# Nanobody design against an Asgard MarR family regulator

Target, a MarR family transcriptional regulator from the Asgard group, or one domain of it: MFAGILRSLPPSANFVFYVLDRLGPLPRHRLLDETNLPDRTLGYALEALLKMGLVTKMLDEKDARIRIYDIPSPIIIQA

Starting nanobody: QVQLVESGGGLVQAGGSLRLSCAASGFTTDIQAYWWYRQAPGKEREWVAAIDTEPGRTWYADSVKGRFTISRDNAKNTVYLQMNSLKPEDTAVYYCNVVVYDSRGRTIHYWGQGTQVTVSA

Predicted complex (target, then binder):
Amino acid sequence: MFAGILRSLPPSANFVFYVLDRLGPLPRHRLLDETNLPDRTLGYALEALLKMGLVTKMLDEKDARIRIYDIPSPIIIQA
Amino acid sequence: QVQLVESGGGLVQAGGSLRLSCAASGFTTDIQAYWWYRQAPGKEREWVAAIDTEPGRTWYADSVKGRFTISRDNAKNTVYLQMNSLKPEDTAVYYCNVVVYDSRGRTIHYWGQGTQVTVSA
Repeated sequence: MFAGILRSLPPSANFVFYVLDRLGPLPRHRLLDETNLPDRTLGYALEALLKMGLVTKMLDEKDARIRIYDIPSPIIIQA
Repeated sequence: QVQLVESGGGLVQAGGSLRLSCAASGFTTDIQAYWWYRQAPGKEREWVAAIDTEPGRTWYADSVKGRFTISRDNAKNTVYLQMNSLKPEDTAVYYCNVVVYDSRGRTIHYWGQGTQVTVSA
């Protein structure tokens, strides 16, 4: 579904998407650990992914201060 | 009610042009981005182009670069795809996709029903 547009984004954004695709939903600190990206680089990658709708964020069920990042589920809307 | 209405598809000879439109209505939050996808018979959906609503950055699949141009009109919540130099391999149903955030900040994709583009040799 997203392969084409991912090739158009920076490598850091591609890598973050890959990590989420393989490991499932992760909080930000786990993305830092798994990607070993500098903090600012991860922030830019997530911002690009979120803006383009390639990644979603949600609140952790136990601690609403924690953001969980995930690949969004497709939604088909019929007019 | 959220609605996406694609239009502008049709039958055209190779080398010709078509302009697709997708008018979005009923959204309660600001649209973040628009995508165009296409699906040829027996194949999976293929991403074609994307544009964000602010500042209006564009992205294209390699197969359409230089031939297709995506644009949007934020006042009308409408995205367009100008398709020039059409080839038979461009034959597909073309879908628009709209990206918004819901009230909880989650990313939502809305898909249109599609418009048929047929390019004859």

The site centred on the target's Leu50 to Gly53, flanked by the N-terminal residues Met1 to Ser8, the Thr56 to Leu59 strand and the C-terminal tail. The binder's Trp35 lay against Phe2, Ile5, Met52 and Leu54, while its CDR3 reached toward the strand.

All structures and binding changes here came from computer prediction, with no laboratory measurement. Numbering is sequential along each chain, not an antibody scheme. Every mutation is in the binder, and each mutant was built on and compared with the best design so far.

## Around the target's Lys51 and Met52

Q32T/D52L changed two neighbours of the target's Lys51: Gln32 hydrogen-bonded to it and Asp52 rested against it. Given these mutations, the binder was predicted to bind better, and both were kept. In a shifted pose, Thr32 lay against Lys51 and bonded to its backbone, while Leu52 touched Lys51 and Met52. Leucine plausibly suited their nonpolar carbons better than aspartate, though neither mutation was tested alone.

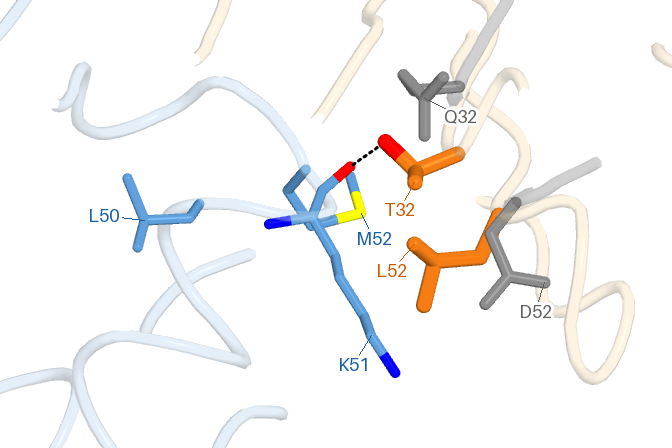
Q32T/D52L beside target Leu50, Lys51 and Met52, with old side chains gray, new ones orange and target residues blue. Here and below, any dashes link polar atoms that lie close in one sampled model; the description keeps to bonds found in a majority of the models.

In A50R/L52Y/G105L/T107G, Ala50 had grazed the target's Met52, Leu52 had covered Lys51 and Met52, and Gly105 and Thr107 had made backbone bonds to Lys57. The predicted outcome was a large loss of affinity. No reliable pose emerged, but arginine and tyrosine may have crowded Met52.

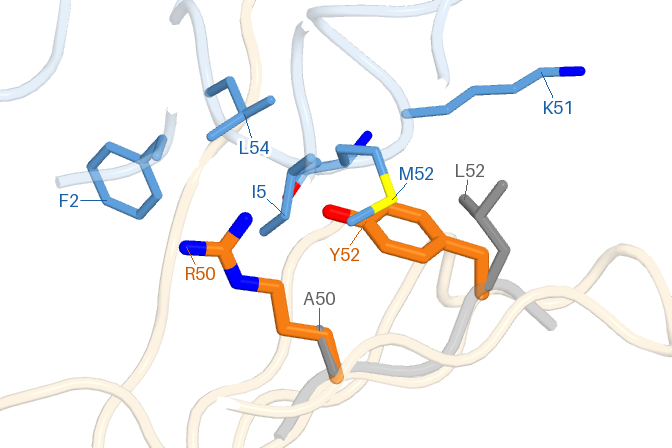
A50R/L52Y overlaid on the earlier pose, near target Phe2, Lys51 and Met52.

T32E/W35D/R57K altered Thr32 on the target's Lys51, Trp35 on its hydrophobic patch, and Arg57, hydrogen-bonded to Ser8. Introducing them sharply lowered predicted affinity and left the pose uncertain. Aspartate was the likeliest culprit, putting a charge where a large ring had covered nonpolar residues.

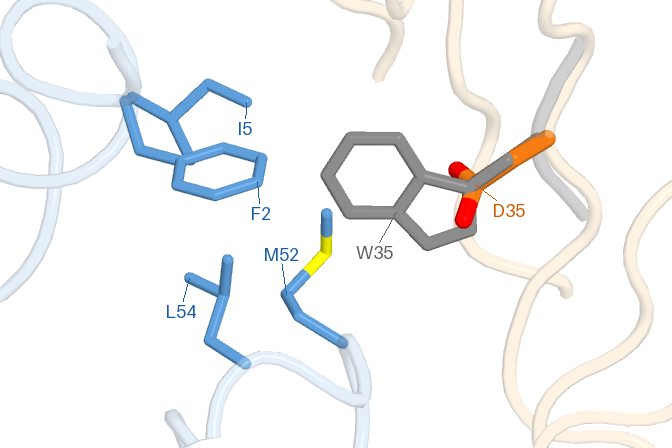
W35D overlaid on the earlier pose, facing target Phe2, Ile5, Met52 and Leu54.

## The target's Ser8, Gly53 and neighbouring strand

R57N/T107P replaced Arg57, bonded to the target's Ser8, and Thr107, which touched Thr56 and paired with the Lys57 backbone. This mutant was expected to bind worse. The pose moved, Asn57 found no steady partner, and Pro107 lay against Gly53, Thr56 and Pro72. Asparagine was probably too short to reach Ser8; proline also lacks a backbone NH.

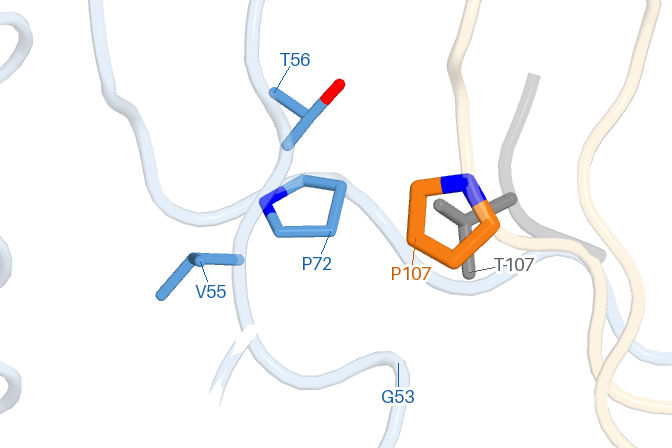
T107P near target Gly53, Thr56 and Pro72, with the old binder overlaid on the new pose.

L52P/V99F/Y101A/R106Y involved Leu52 and Val99, both on the target's Met52, Tyr101 on Glu47, Leu50 and Lys51, and Arg106, which only brushed Lys57. The prediction was a steep loss of affinity, with no dependable pose. Phenylalanine may have overfilled the space by Gly53, and proline may have distorted CDR2.

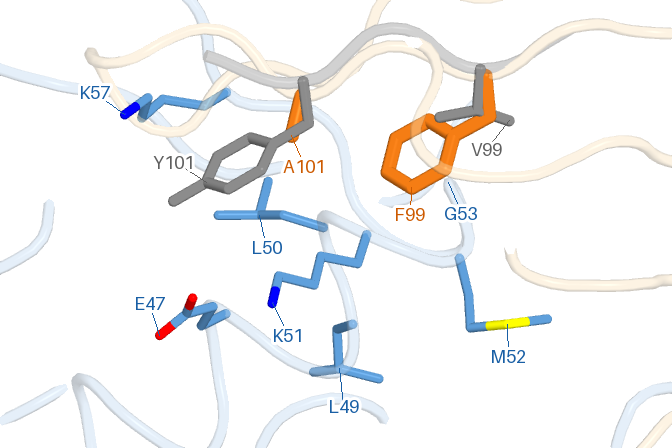
V99F/Y101A overlaid on the earlier pose, near target Glu47 and Leu50 to Gly53.

A33G/V99Q/G105E changed Ala33 and Val99, both against the target's Met52, and Gly105, bonded to Lys57. The mutations greatly reduced modelled affinity, and the complex could not be placed reliably. Removing a methyl group and adding a polar amide perhaps spoiled the nonpolar enclosure of Met52.

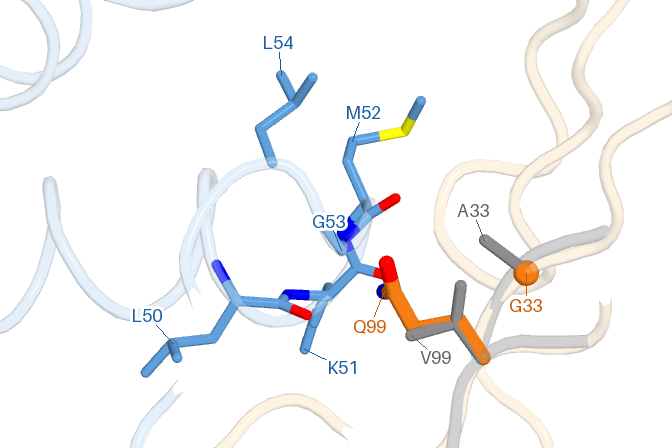
A33G/V99Q overlaid on the earlier pose, around target Met52 and Gly53.

W35M/V99L/R106Q/T107E exchanged Trp35 and Val99, both touching the target's Met52, and Arg106 and Thr107 beside the strand. So changed, the binder was predicted to bind far worse, with no clear pose. Methionine and leucine stayed hydrophobic, hinting that shape mattered too, although the other mutations could have been responsible.

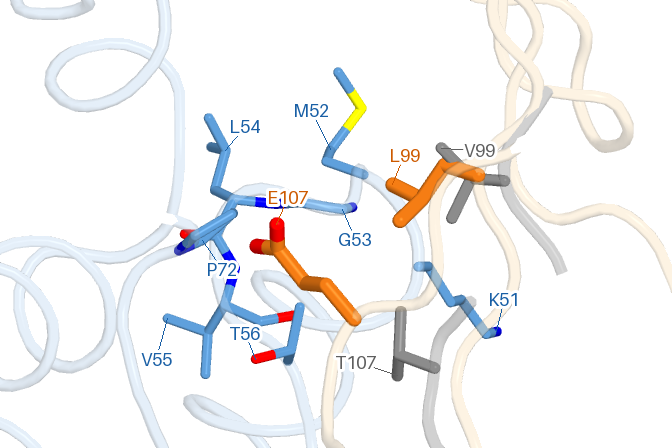
V99L/T107E overlaid on the earlier pose, near target Met52, Gly53 and Thr56.

R57K/V99M substituted Arg57, at the target's Ser8, and Val99, on Met52 and Gly53. The computed result was a large loss of affinity and an unreliable pose. Lysine preserved the charge, so the longer methionine seemed the likelier cause: a residue facing glycine can sit very close to the target backbone.

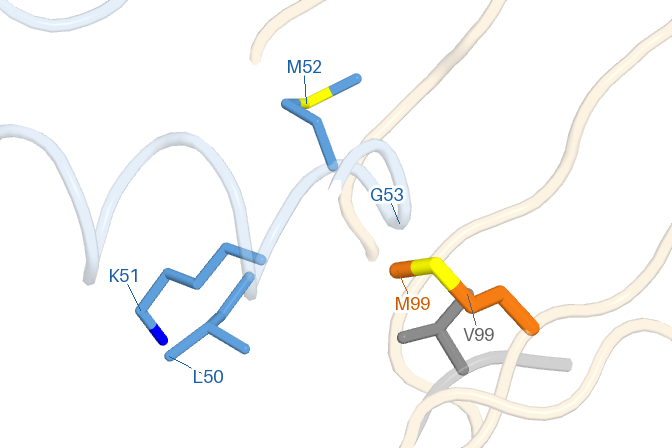
V99M beside target Leu50, Lys51, Met52 and Gly53.

A33S/Y101L/T107P changed Ala33 on the target's Met52, Tyr101 on Glu47, Leu50 and Lys51, and Thr107 on the strand. Introducing them left predicted affinity about the same, and they were not kept. In a shifted pose, Ser33 bonded to the Lys51 backbone, Leu101 touched only Lys51, and Pro107 met Gly53 and Thr56. The binder's Asp62 gained a salt bridge to Arg7, so new contacts may have offset lost ones.

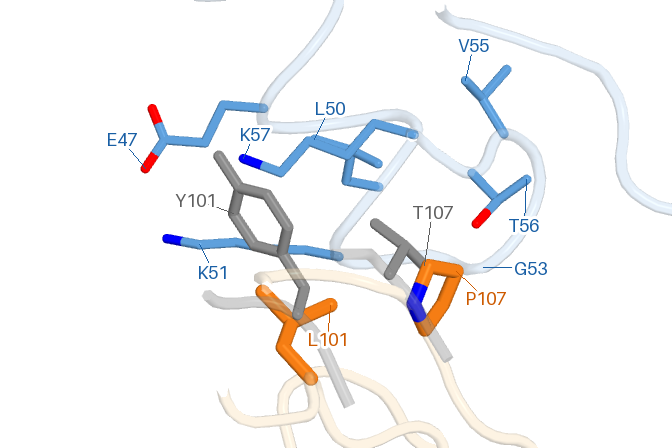
Y101L/T107P near target Leu50, Lys51, Gly53 and Thr56.

## The hydrophobic patch and its rim

T32N/A33L/L52R/W59M altered Thr32, Ala33 and Leu52 around the target's Lys51 and Met52, plus Trp59, which touched Ile5 and Met52 and bonded to Ser8. The mutant was expected to bind much worse, and its pose was unresolved. Arginine may have been repelled by Lys51, while methionine gave up tryptophan's broad face.

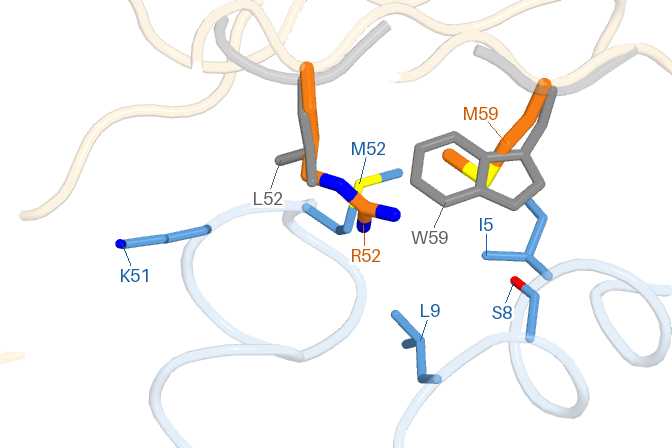
L52R/W59M overlaid on the earlier pose, near target Ile5, Ser8, Lys51 and Met52.

In L52Y/G105D, Leu52 had rested on the target's Lys51 and Met52, and Gly105 had bonded to Lys57. The predicted outcome was a heavy loss of affinity, without a trustworthy pose. Both mutants carrying Tyr52 fared badly, suggesting the ring was too bulky, but both also changed Gly105.

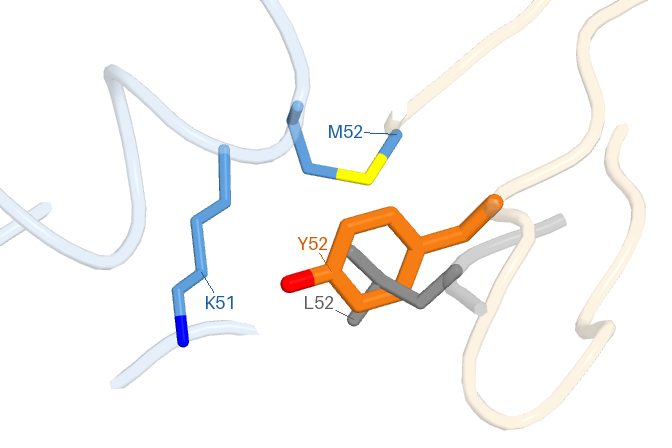
L52Y beside target Lys51 and Met52.

W35Y/Y101F/H109A replaced Trp35, which covered the target's patch and bonded to the Met52 backbone, Tyr101 by Leu50, and His109, bonded to the Gly53 backbone. These mutations cut modelled affinity severely, leaving no convincing pose. Alanine could not make histidine's bond, and tyrosine probably could not reproduce tryptophan's.

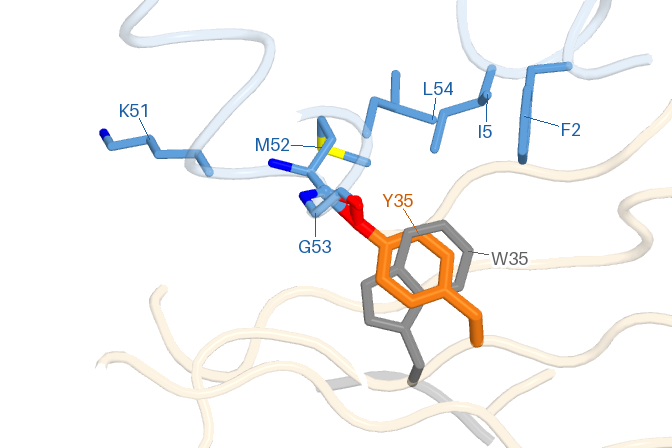
W35Y facing target Phe2, Ile5, Met52 and Leu54.

R57T/D102W/S103E changed Arg57 at the target's Ser8, Asp102, which skimmed the target's Lys57, and Ser103, whose backbone bonded to that lysine. With them, the binder was predicted to bind worse. The pose shifted and Glu103 kept the backbone bond, but Thr57 and Trp102 made no lasting contact. Like asparagine, threonine was probably too short for Ser8.

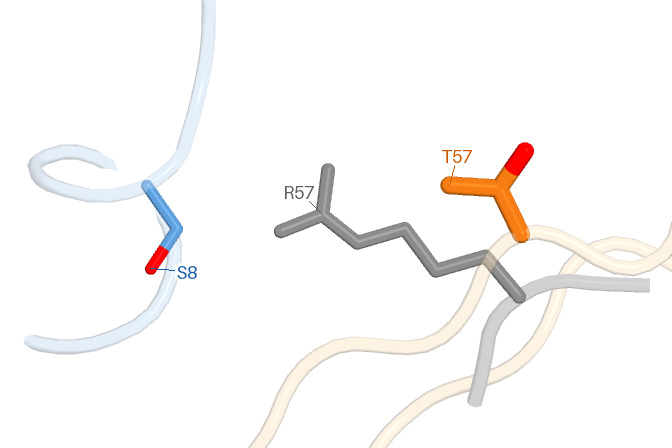
R57T near target Ser8.

V99W/H109S exchanged Val99 and His109, which both lay against the target's Gly53. The forecast was a large loss of affinity, with the pose in doubt. Tryptophan probably could not fit valine's space, and serine was likely too short for histidine's hydrogen bond.

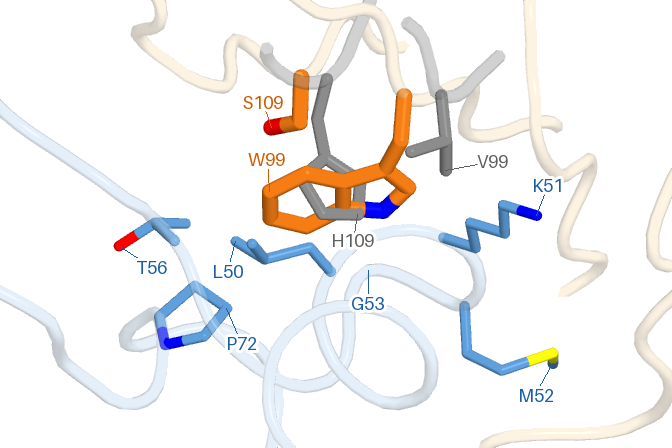
V99W/H109S around target Met52, Gly53, Thr56 and Pro72.

A33R/L52I/Y101T/G105V altered Ala33 and Leu52 on the target's Met52, Tyr101 by Leu50 and Lys51, and Gly105 at Lys57. Introducing them lowered predicted affinity drastically. No credible pose remained to explain this, although arginine in alanine's small space was a plausible cause.

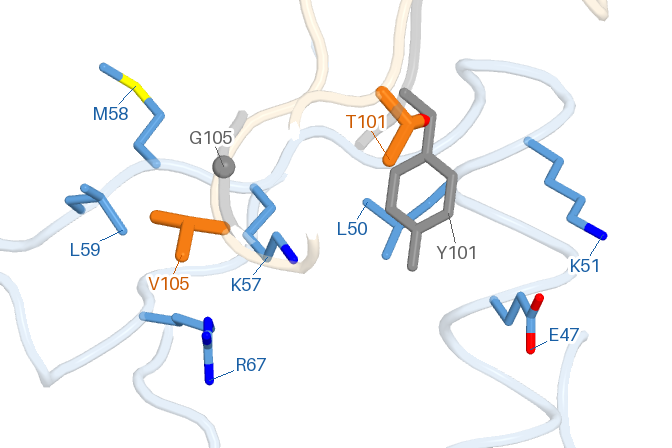
Y101T/G105V overlaid on the earlier pose, near target Leu50, Lys51 and Lys57.

## CDR3 along the target's Thr56 to Leu59

R57K/G105N/R106F changed the binder's Arg57 at the target's Ser8, Gly105, bonded to the target's Lys57, and Arg106, which scarcely reached that lysine. This mutant was predicted to bind far better and became the best design so far. Phe106 spread across Lys57, Met58 and Leu59, the backbones of Asn105 and Arg104 bonded to the target's Lys57, and the binder's new lysine touched Ser8. The ring probably helped by covering nonpolar strand surface and removing a positive charge beside a lysine, though it was not tested alone. R57K's presence here suggested that its companions had caused the earlier losses.

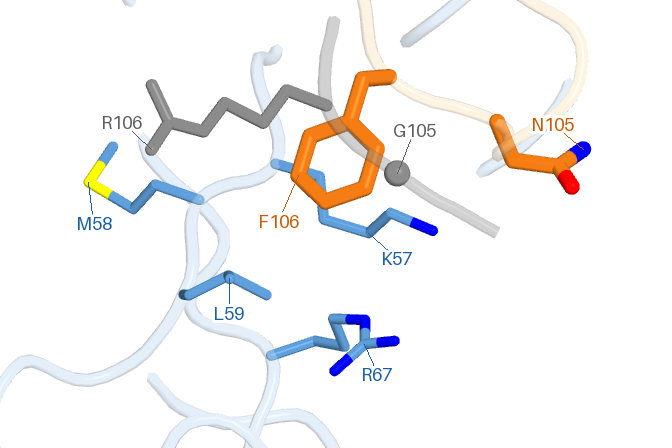
G105N/R106F beside target Lys57, Met58, Leu59 and Arg67.

In D30K/A50V/T107N/I108E, Asp30 and Ile108 had no steady target contact, Ala50 had grazed Met52, and Thr107 had touched Leu50 and Thr56 and bonded to the Leu50 backbone. The predicted outcome was a gain of affinity, and all four were carried forward. Val50 now pressed on Met52, and Asn107 bonded to the backbones of both Leu50 and Val55, although Asn105 lost its bond to Lys57. Fuller packing and the amide's bonds were plausible reasons, since Lys30 and Glu108 stayed out of contact.

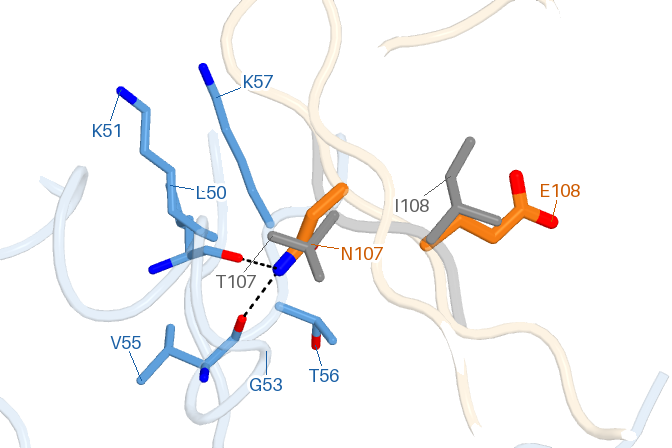
T107N/I108E near target Leu50, Val55, Thr56 and Lys57.

F106V/N107L replaced Phe106, on the target's Lys57 to Leu59, and Asn107, bonded to Leu50 and Val55. The pair greatly lowered predicted affinity. Val106 reached only Met58 and Leu59. Leu107 touched Leu50 and made backbone bonds to Thr56 and Lys57, but the binder's Tyr101 and Arg104 lost contacts. Reduced strand coverage and the missing amide probably both contributed.

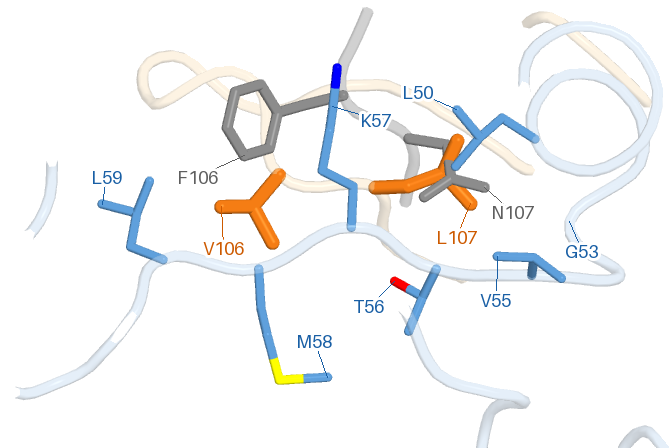
F106V/N107L along target Leu50 and Val55 to Leu59.

Y101F/F106I/N107S changed Tyr101 on the target's Leu50 and Lys51, Phe106 on the strand, and Asn107 at Leu50 and Val55. Given these, the binder was expected to bind worse. Phe101 held only Leu50, Ile106 covered Lys57 to Leu59 plus Arg67, and Ser107 bonded to the Lys57 backbone instead. Because the strand stayed covered, losing asparagine's bonds or the Lys51 contact may have mattered more.

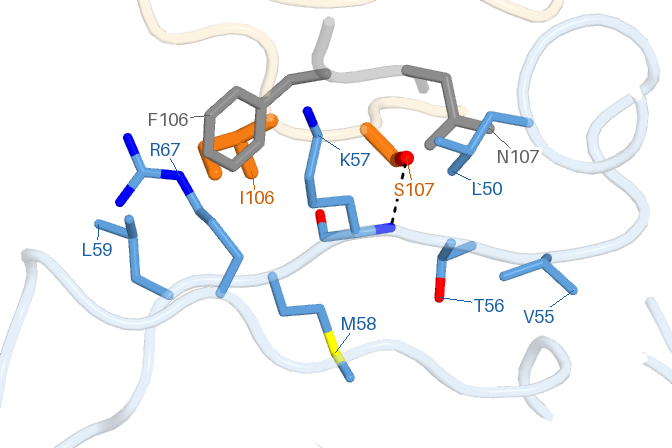
F106I/N107S near target Leu50, Val55 to Leu59 and Arg67.

## What the target wants from a binder

The best design overall carried D30K/Q32T/A50V/D52L/R57K/G105N/R106F/T107N/I108E. It was predicted to bind far better than the starting nanobody, with a confidently modelled interface.

Final sequence: QVQLVESGGGLVQAGGSLRLSCAASGFTTKITAYWWYRQAPGKEREWVAVILTEPGKTWYADSVKGRFTISRDNAKNTVYLQMNSLKPEDTAVYYCNVVVYDSRNFNEHYWGQGTQVTVSA

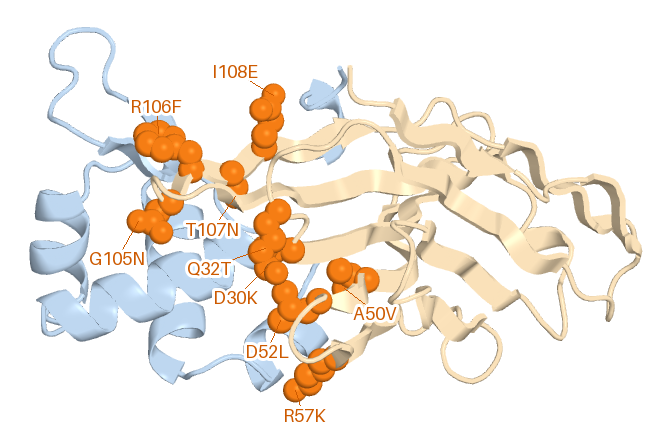
The final complex, with the target pale blue, the binder pale orange and side chains that differ from the start as orange spheres.

The predictions favored a close nonpolar enclosure of the target's Met52, made by the binder's Ala33, Trp35, Val50, Leu52, Trp59 and Val99, with Trp35 and Trp47 covering Phe2 and Ile5. Around it they favored polar groups that reach the target backbone: Thr32 to Lys51, His109 to Gly53, and Asn107 to Leu50 and Val55. They also favored phenylalanine at binder position 106 across the target's strand, and a long basic side chain at position 57 near Ser8. Tyr101 and the framework's Trp111 held the edges, at the target's Leu50 and Ile77.

The predictions argued against replacing Trp35, enlarging Val99, putting large or positively charged residues at binder positions 33, 50 or 52, and placing short polar residues at 57. Mutations always came in groups, so these preferences remain inferences about individual positions.